# Side-chain replacements in a minibinder against an ArsR-type protein

The target is an ArsR-type helix-turn-helix domain protein from the Terrabacteria group of bacteria.

Target sequence: MEFDKLADVFKALGDPTRLQIVSLLNSRDCCVCELVPLFNISQPAVSKHMNRLKTAGLVHETRKGQWVFYSLNRETLSKLGVALDNLPDMSGKFKELEDKGLLVSCD

The site spans target helix residues including V32, C33, V36, P37, Q43, P44 and S47, strand residues R63, W67 and V68, and a stretch near the C-terminus from D99 to V104. The binder is a helical protein of 79 residues.

Starting binder sequence: SEEERQELLQQLDDIEIERRFFRMAIEKSKRKGAEALAAGDEAALAKARSQFSIFTEFLQRLLGDIEEIEAKLAEVLAQ

Here is the predicted structure of the unmutated complex.
């Protein structure tokens, strides 16, 4: 069971886009609406990535009004020894979106 | 499969949220454009036009995503 869960985590992290999402969420929680313009990929692709991360227990999904936010499950990542500090820093992506005028409040 | 069906339904739910988001962003860019035009602010007008174009493009791609999901759902239901 422990090895099965660990394998699921590594499979979920075995994708460049999902690693970037995890690094981004390490900086701050993210509204689902922001992920499409941030990565410039289709909405079904975003949905699939987030579902893979959620099913592996790596993110929490929280509804705030009509919007959905994602945050890291830091407890699970810490228990499994995933070194988030070794991931490339993605916090500059929020600045990039803001500069382009694409960062719209989800309220 | 039932897992596949549930995944597609979740994608439709996510799309409705995203459609609402882009519609709001488009309306906001139109208001900002009208304000910029009335004020004679050419930089703000250019920014508003760029935002309108970008968000309109995202909305158009989203409509294509809906068609793709609906086609996949129909295929799954036919199994």
């Amino acid at each position: 069971m422990e090895f099965d869960k660990l394998a699921d985590v590594f499979k979920a992290l075995g994708d460049p886009t999902r690693l970037q999402i995890v690094s981004l969420l390490n900086s701050r929680d993210c509204c689902v609406c922001e992920l499409v313009p941030l990565f410039n990929i289709s909405q079904p692709a975003v949905s699939k990535h987030m579902n893979r991360l959620k099913t592996a227990g790596l993110v929490h999904e929280t509804r705030k009004g009509q919007w959905v936010f994602y945050s890291l499950n830091r407890e699970t990542l810490s228990k499994l020894g995933v070194a988030l500090d070794n991931l490339p820093d993605m916090s500059g992506k929020f600045k990039e979106l803001e500069d382009k005028g694409l960062l719209v409040s989800c309220d | 499969s039932e897992e596949e069906r549930q995944e597609l339904l979740q994608q439709l739910d996510d799309i409705e949220i995203e459609r609402r988001f882009f519609r709001m962003a488009i309306e906001k860019s139109k208001r900002k454009g009208a304000e910029a035009l009335a004020a004679g602010d050419e930089a703000a007008l250019a920014k508003a036009r760029s935002q309108f174009s970008i968000f309109t493009e995202f909305l158009q791609r989203l409509l294509g995503d809906i068609e793709e999901i609906e086609a996949k759902l129909a295929e799954v239901l036919a199994q």

Every structure and outcome here is computed, and none is measured. Each variant is made from the template, meaning the best design up to that point.

## The target's C-terminal loop and site helices

The starting design has no reliably modelled pose, so binder F55, in helix 2, has no contacts to report. Is the F55Q variant expected to bind worse?

No, it is predicted to bind far better. Q55 hydrogen-bonds to the backbone of target K100 and G101 and rests against L102. Its amide probably anchors the loop through bonds that a phenyl ring cannot make. This variant becomes the template.

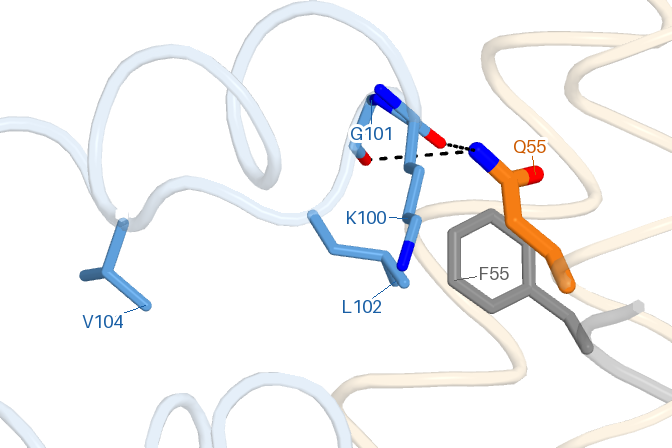
F55Q is shown with target K100, G101, L102 and V104, with the old side chain gray, the new one orange and the target's residues blue. In every panel, a dashed line is a polar contact in that particular model; some don't hold up in repeat predictions, and the text doesn't count them.

Binder E18, in helix 1, lies against target C33, V36 and Q43. Does E18T favour or disfavour binding?

It strongly favours predicted binding. T18 keeps the C33 contact and hydrogen-bonds to target Q43. Binder D14 and I17 now reach target V32, and binder R20 bonds to the backbone of target Q66, although binder L62 loses Q43. A short, neutral side chain probably lets the helix settle against this partly nonpolar surface. E18T is carried forward.

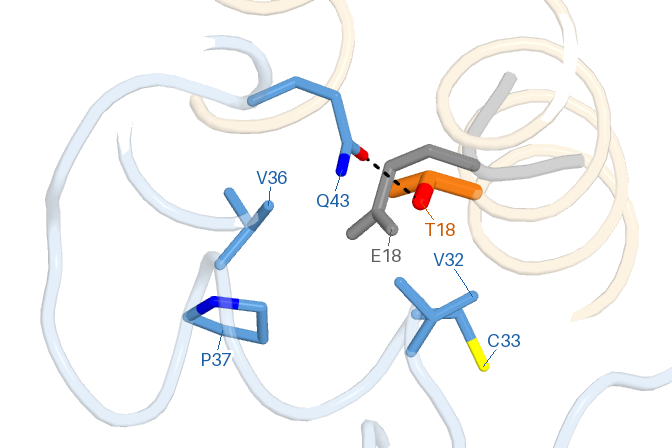
E18T is shown with target V32, C33, V36, P37 and Q43.

In binder helix 1, I15 touches target Q43, while F21 meets target C33, W67 and L102 through V104. What happens to binding with I15A and F21K together?

Predicted binding increases. A15 still touches Q43, and K21 keeps most of the ring's contacts while hydrogen-bonding to the L103 backbone. Binder Q11, T18 and L62 gain contacts with target S47, V36 and Q43, respectively. Reduced crowding or the new bond could be responsible, but this variant cannot separate them. Both replacements enter the template.

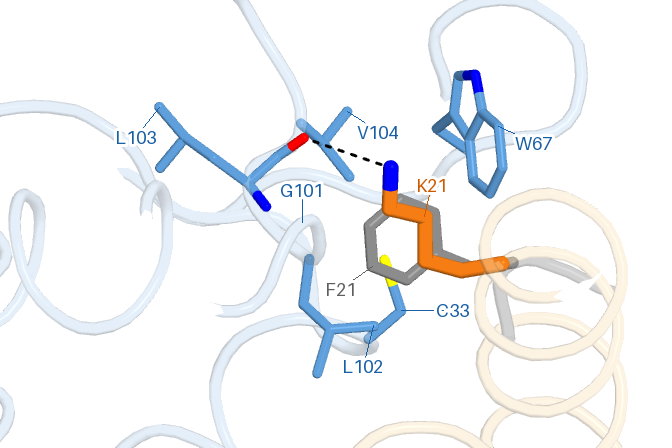
F21K is shown with target C33, W67 and G101 through V104.

## The target's strands and the region around Q43

Binder I17, in helix 1, nestles against target V32, W67 and V68, and binder R61, in helix 2, hydrogen-bonds to target N40. Do I17E and R61E together make a weaker binder?

Yes, a far weaker one in the prediction, with no dependable pose. Placing a charge in the hydrophobic patch around binder position 17 is a plausible cause, though R61E may contribute.

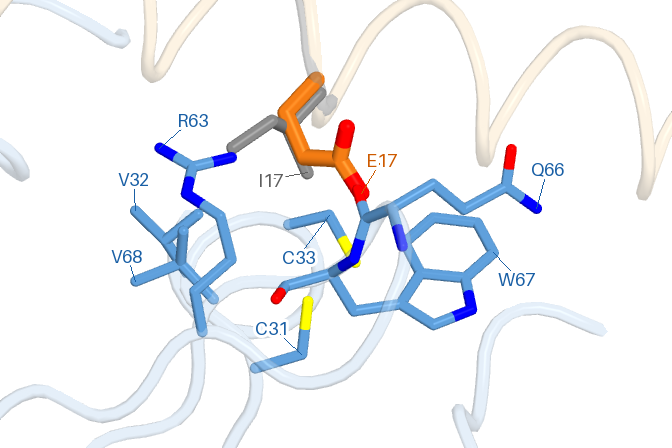
I17E is laid onto the template's pose near target V32, W67 and V68.

Binder K21 lies among target C33, W67, L102 and V104 and bonds to L103, while binder L62, in helix 2, touches target Q43. Compared with the template, does K21H with L62E improve binding?

No, predicted binding is on a par, so the template stays. H21 keeps the packing and bonds to the target L102 backbone instead. E62 still meets Q43, though binder D14 and R20 lose their packing with target Q43 and W67, respectively. Both new side chains seem to be adequate stand-ins.

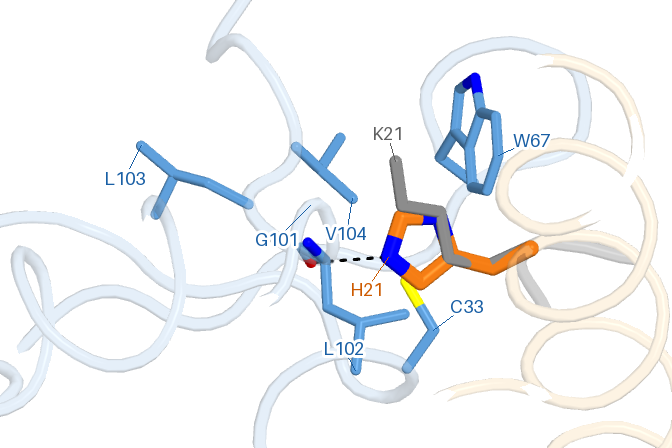
K21H is shown with target C33, W67, L102 and L103.

Binder I69, in helix 2, rests on target P44. Is the I69Y variant going to bind worse?

Yes, it is predicted to bind far worse. Y69 still touches P44, but binder Q11 loses that proline, and binder D14 and A15 lose target Q43. D14 also comes near the like charge of target E61. The bulky ring may shift the binder enough to disturb helix 1.

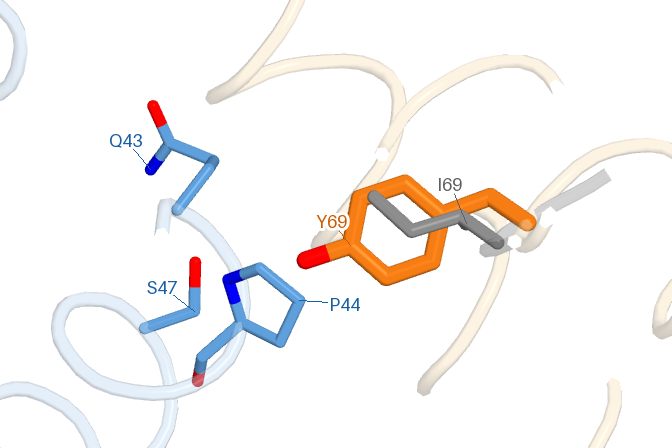
I69Y is shown with target Q43, P44 and S47.

Binder R61 hydrogen-bonds to target N40. Does R61T favour or disfavour binding?

It does neither in the prediction and is not kept. T61 makes no lasting target contact, which suggests that the N40 bond is dispensable. Losing that bond is therefore unlikely to explain the I17E and R61E result, although a negative charge at 61 remains untested alone.

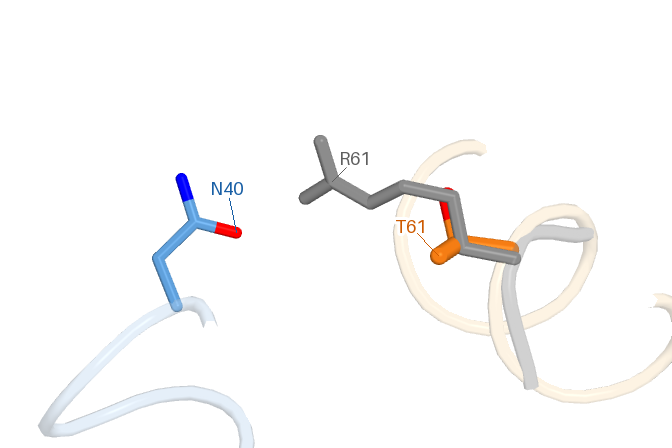
R61T is shown with target N40.

Binder A15 sits against target Q43. What happens to binding with A15N?

Predicted binding decreases sharply. N15 only grazes Q43. Binder T18 loses target V36, which binder F58 picks up, and binder D65 loses its packing against target S42 and Q43. The larger, polar side chain probably fits poorly in a space that suits a methyl group.

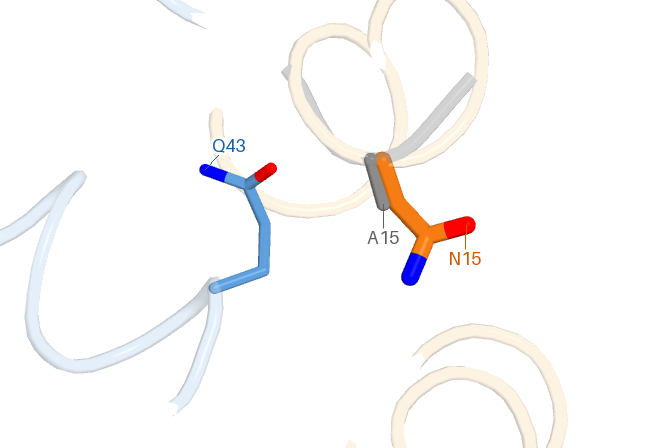
A15N is shown with target Q43.

Binder D65, in helix 2, contacts target S42, Q43 and P44 and hydrogen-bonds to the Q43 backbone. Does D65L make a weaker binder?

Yes, predicted binding is far weaker, and no trustworthy pose emerges. Aspartate is well suited to accepting a bond from an exposed backbone NH at the start of a helix. Leucine cannot do this and would probably cover that group without satisfying it.

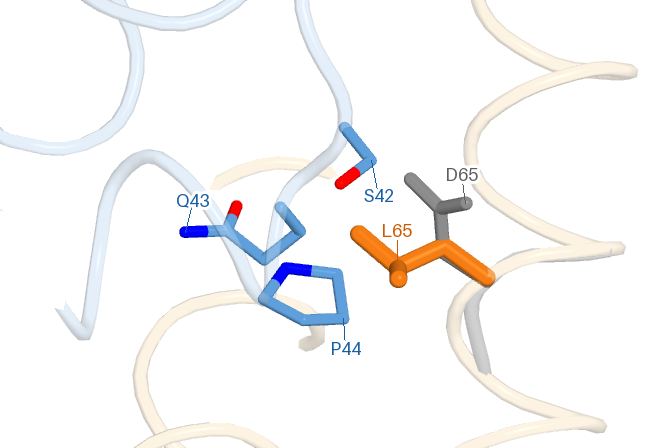
D65L is laid onto the template's pose beside target S42, Q43 and P44.

Binder L62 leans on target Q43. Compared with the template, does the L62F variant have improved binding?

No, predicted binding declines steeply. F62 retains Q43, but the salt bridge from binder D13 to target R63 disappears, as do the contacts of binder D14 with Q43 and binder T18 with target V36. Since glutamate is tolerated here alongside K21H, the ring's rigid bulk is the likely problem.

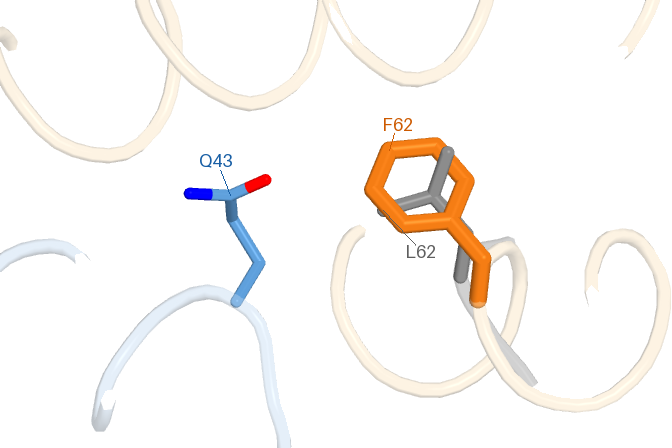
L62F is shown with target Q43.

## Around target W67, P37 and P44

Binder M24, in helix 1, touches target W67. Is the M24T variant going to bind worse?

No, it is predicted to bind about equally, and the template stands. T24 has no persistent target contact, and binder Q11 loses target S47. Methionine's contact appears to add little, perhaps because binder I17, R20 and K21 also cover W67.

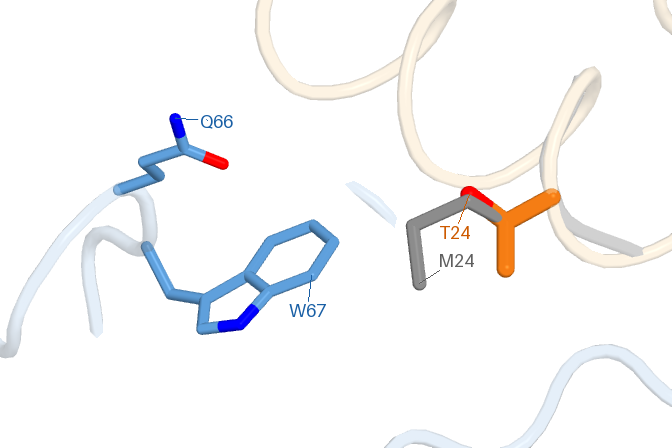
M24T is shown with target Q66 and W67.

Binder A25, in helix 1, brushes target G101 and L102, while binder F58, in helix 2, presses on target P37 and L102. Do A25S and F58L together favour or disfavour binding?

They are predicted to do neither and are not adopted. S25 hydrogen-bonds to the G101 backbone, while L58 only skims P37 and L102. The new bond might offset looser packing, or both changes might matter little.

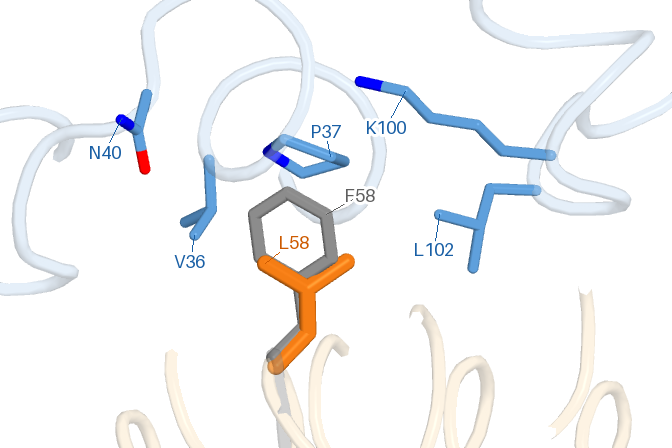
F58L is shown with target V36, P37, N40, K100 and L102.

Binder I69 contacts target P44. What happens to binding with I69T?

Predicted binding stays put, as does the template. T69 hardly reaches P44, and binder A15 and D65 lose their packing against target Q43. Set beside I69Y, this suggests that the position tolerates a smaller side chain much better than a larger one.

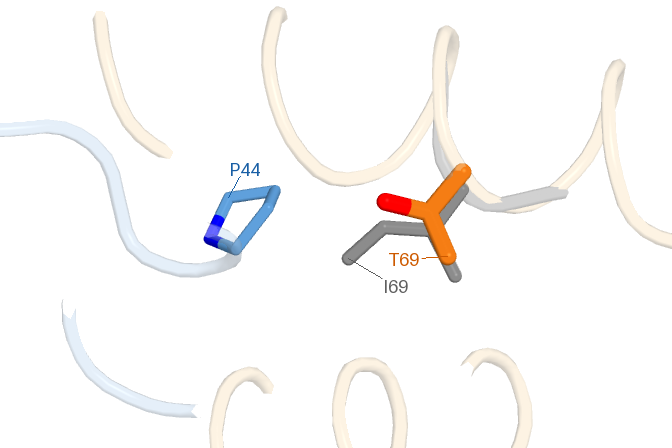
I69T is shown with target Q43, P44 and S47.

Binder F58 spans target P37 and L102. Does F58E make a weaker binder?

Yes, a far weaker one is predicted, and its pose is uncertain. Both target partners are nonpolar, so a carboxylate would probably shed water without compensation. Leucine, tolerated alongside A25S, preserves the hydrophobic character.

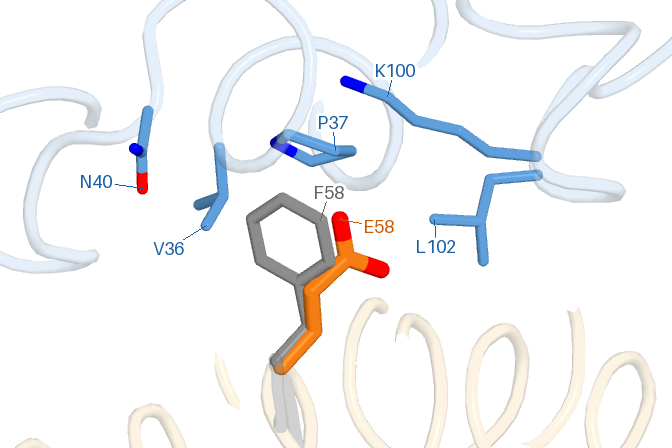
F58E is laid onto the template's pose near target P37 and L102.

## The surfaces beside target L102 and Q43

Binder K21 contacts target C33, W67, L102 and V104 and bonds to the L103 backbone. Binder A43, in helix 2, has no regular target partner. Compared with the template, does K21F with A43E improve binding?

No, predicted binding is comparable, and neither replacement is kept. F21 retains the packing without the bond, E43 makes no stable contact, and binder T18 loses target V36. This hints that I15A drives the earlier gain from I15A and F21K, although A43E clouds the comparison.

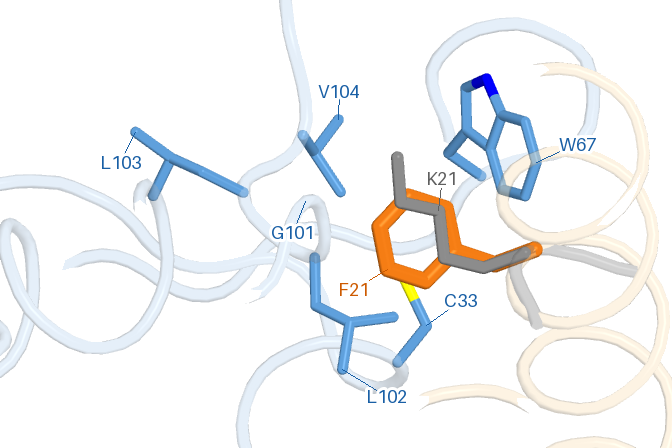
K21F is shown with target C33, W67, L102 and V104.

Binder A15 lies against target Q43. Is the A15H variant going to bind worse?

Yes, it is predicted to bind worse. H15 touches Q43, but binder L62 and D65 lose their packing against it, which suggests crowding. Histidine is larger than asparagine yet costs less, a difference the contacts do not clearly explain.

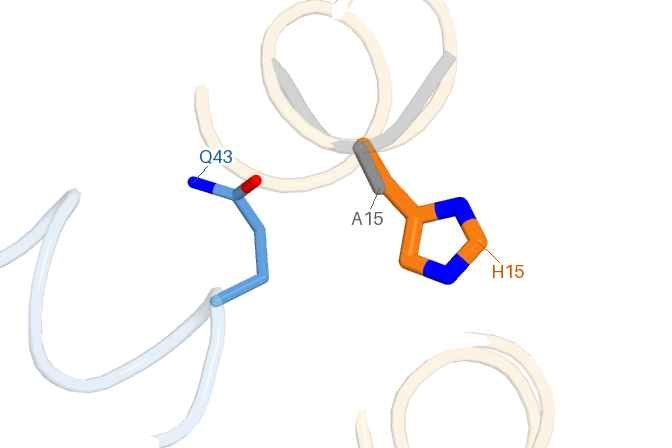
A15H is shown with target Q43.

Binder F58 rests on target P37 and L102. Does F58L alone favour or disfavour binding?

It does neither in the prediction, so F58 stays. L58 makes only light contact with both partners, yet needs no help from A25S. Together with F58E, this suggests that nonpolar character matters more here than an aromatic ring.

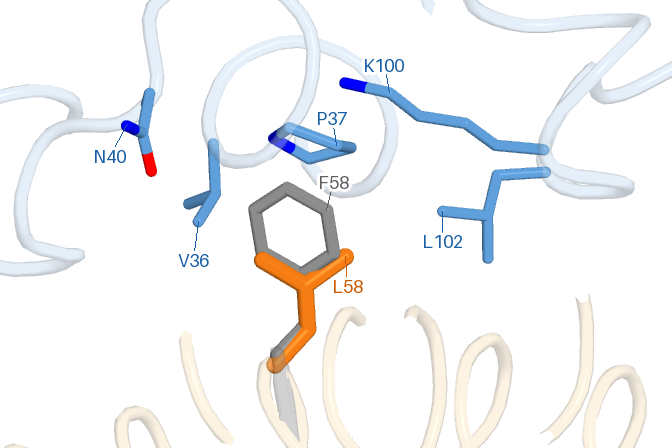
F58L is shown beside target V36, P37 and L102.

Binder K21 meets target C33, W67, L102 and V104 and bonds to the L103 backbone. What happens to binding with K21H alone?

Predicted binding holds steady, and the template is unchanged. H21 keeps the packing and moves its bond to the L102 backbone, while binder F22 gains target V36. Lysine, histidine and phenylalanine share the same packing partners, which probably explains their similar showing.

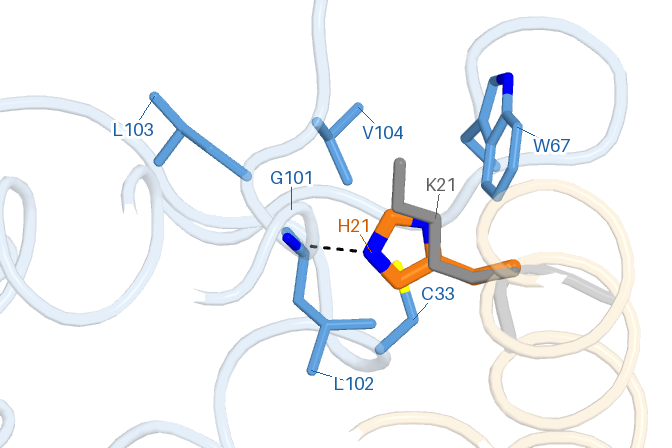
K21H is shown beside target C33, W67 and L102 through V104.

## What this target wants from a binder

The best design overall carries F55Q, E18T, I15A and F21K, and is predicted to bind far better than the start.

Final binder sequence: SEEERQELLQQLDDAEITRRKFRMAIEKSKRKGAEALAAGDEAALAKARSQFSIQTEFLQRLLGDIEEIEAKLAEVLAQ

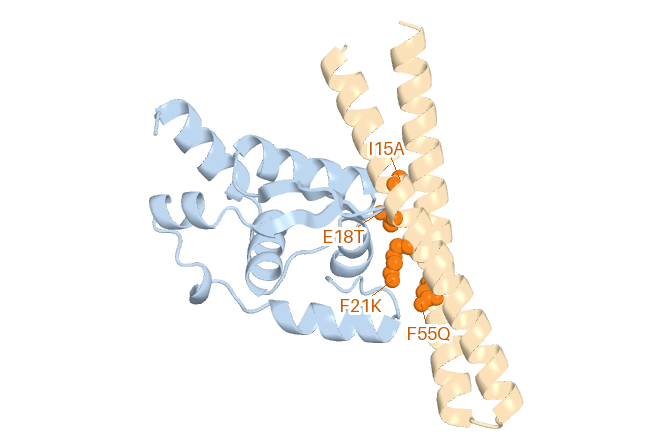
The final complex shows the target in pale blue and the binder in pale orange, with side chains that differ from the start as orange spheres.

The predictions favour well-placed polar anchors. Binder Q55 bonds to the backbone of target K100, binder T18 bonds to target Q43, and binder D65 bonds to the Q43 backbone.

They also favour nonpolar side chains against nonpolar patches: phenylalanine or leucine at binder position 58, facing target P37 and L102, and probably isoleucine at binder position 17, facing target V32, W67 and V68. Glutamate is disfavoured at 58 and probably at 17, where it is tested only in a pair.

Around target Q43 and P44, the predictions favour limited bulk. Alanine is the best residue tried at binder position 15, and the aromatic replacements at 62 and 69 are best avoided, as is leucine at 65. A side chain here can keep its own contact while disrupting others across the interface.

Binder position 21 accepts lysine, histidine or phenylalanine, and positions 24 and 61 can each give up their contacts to threonine with little predicted cost.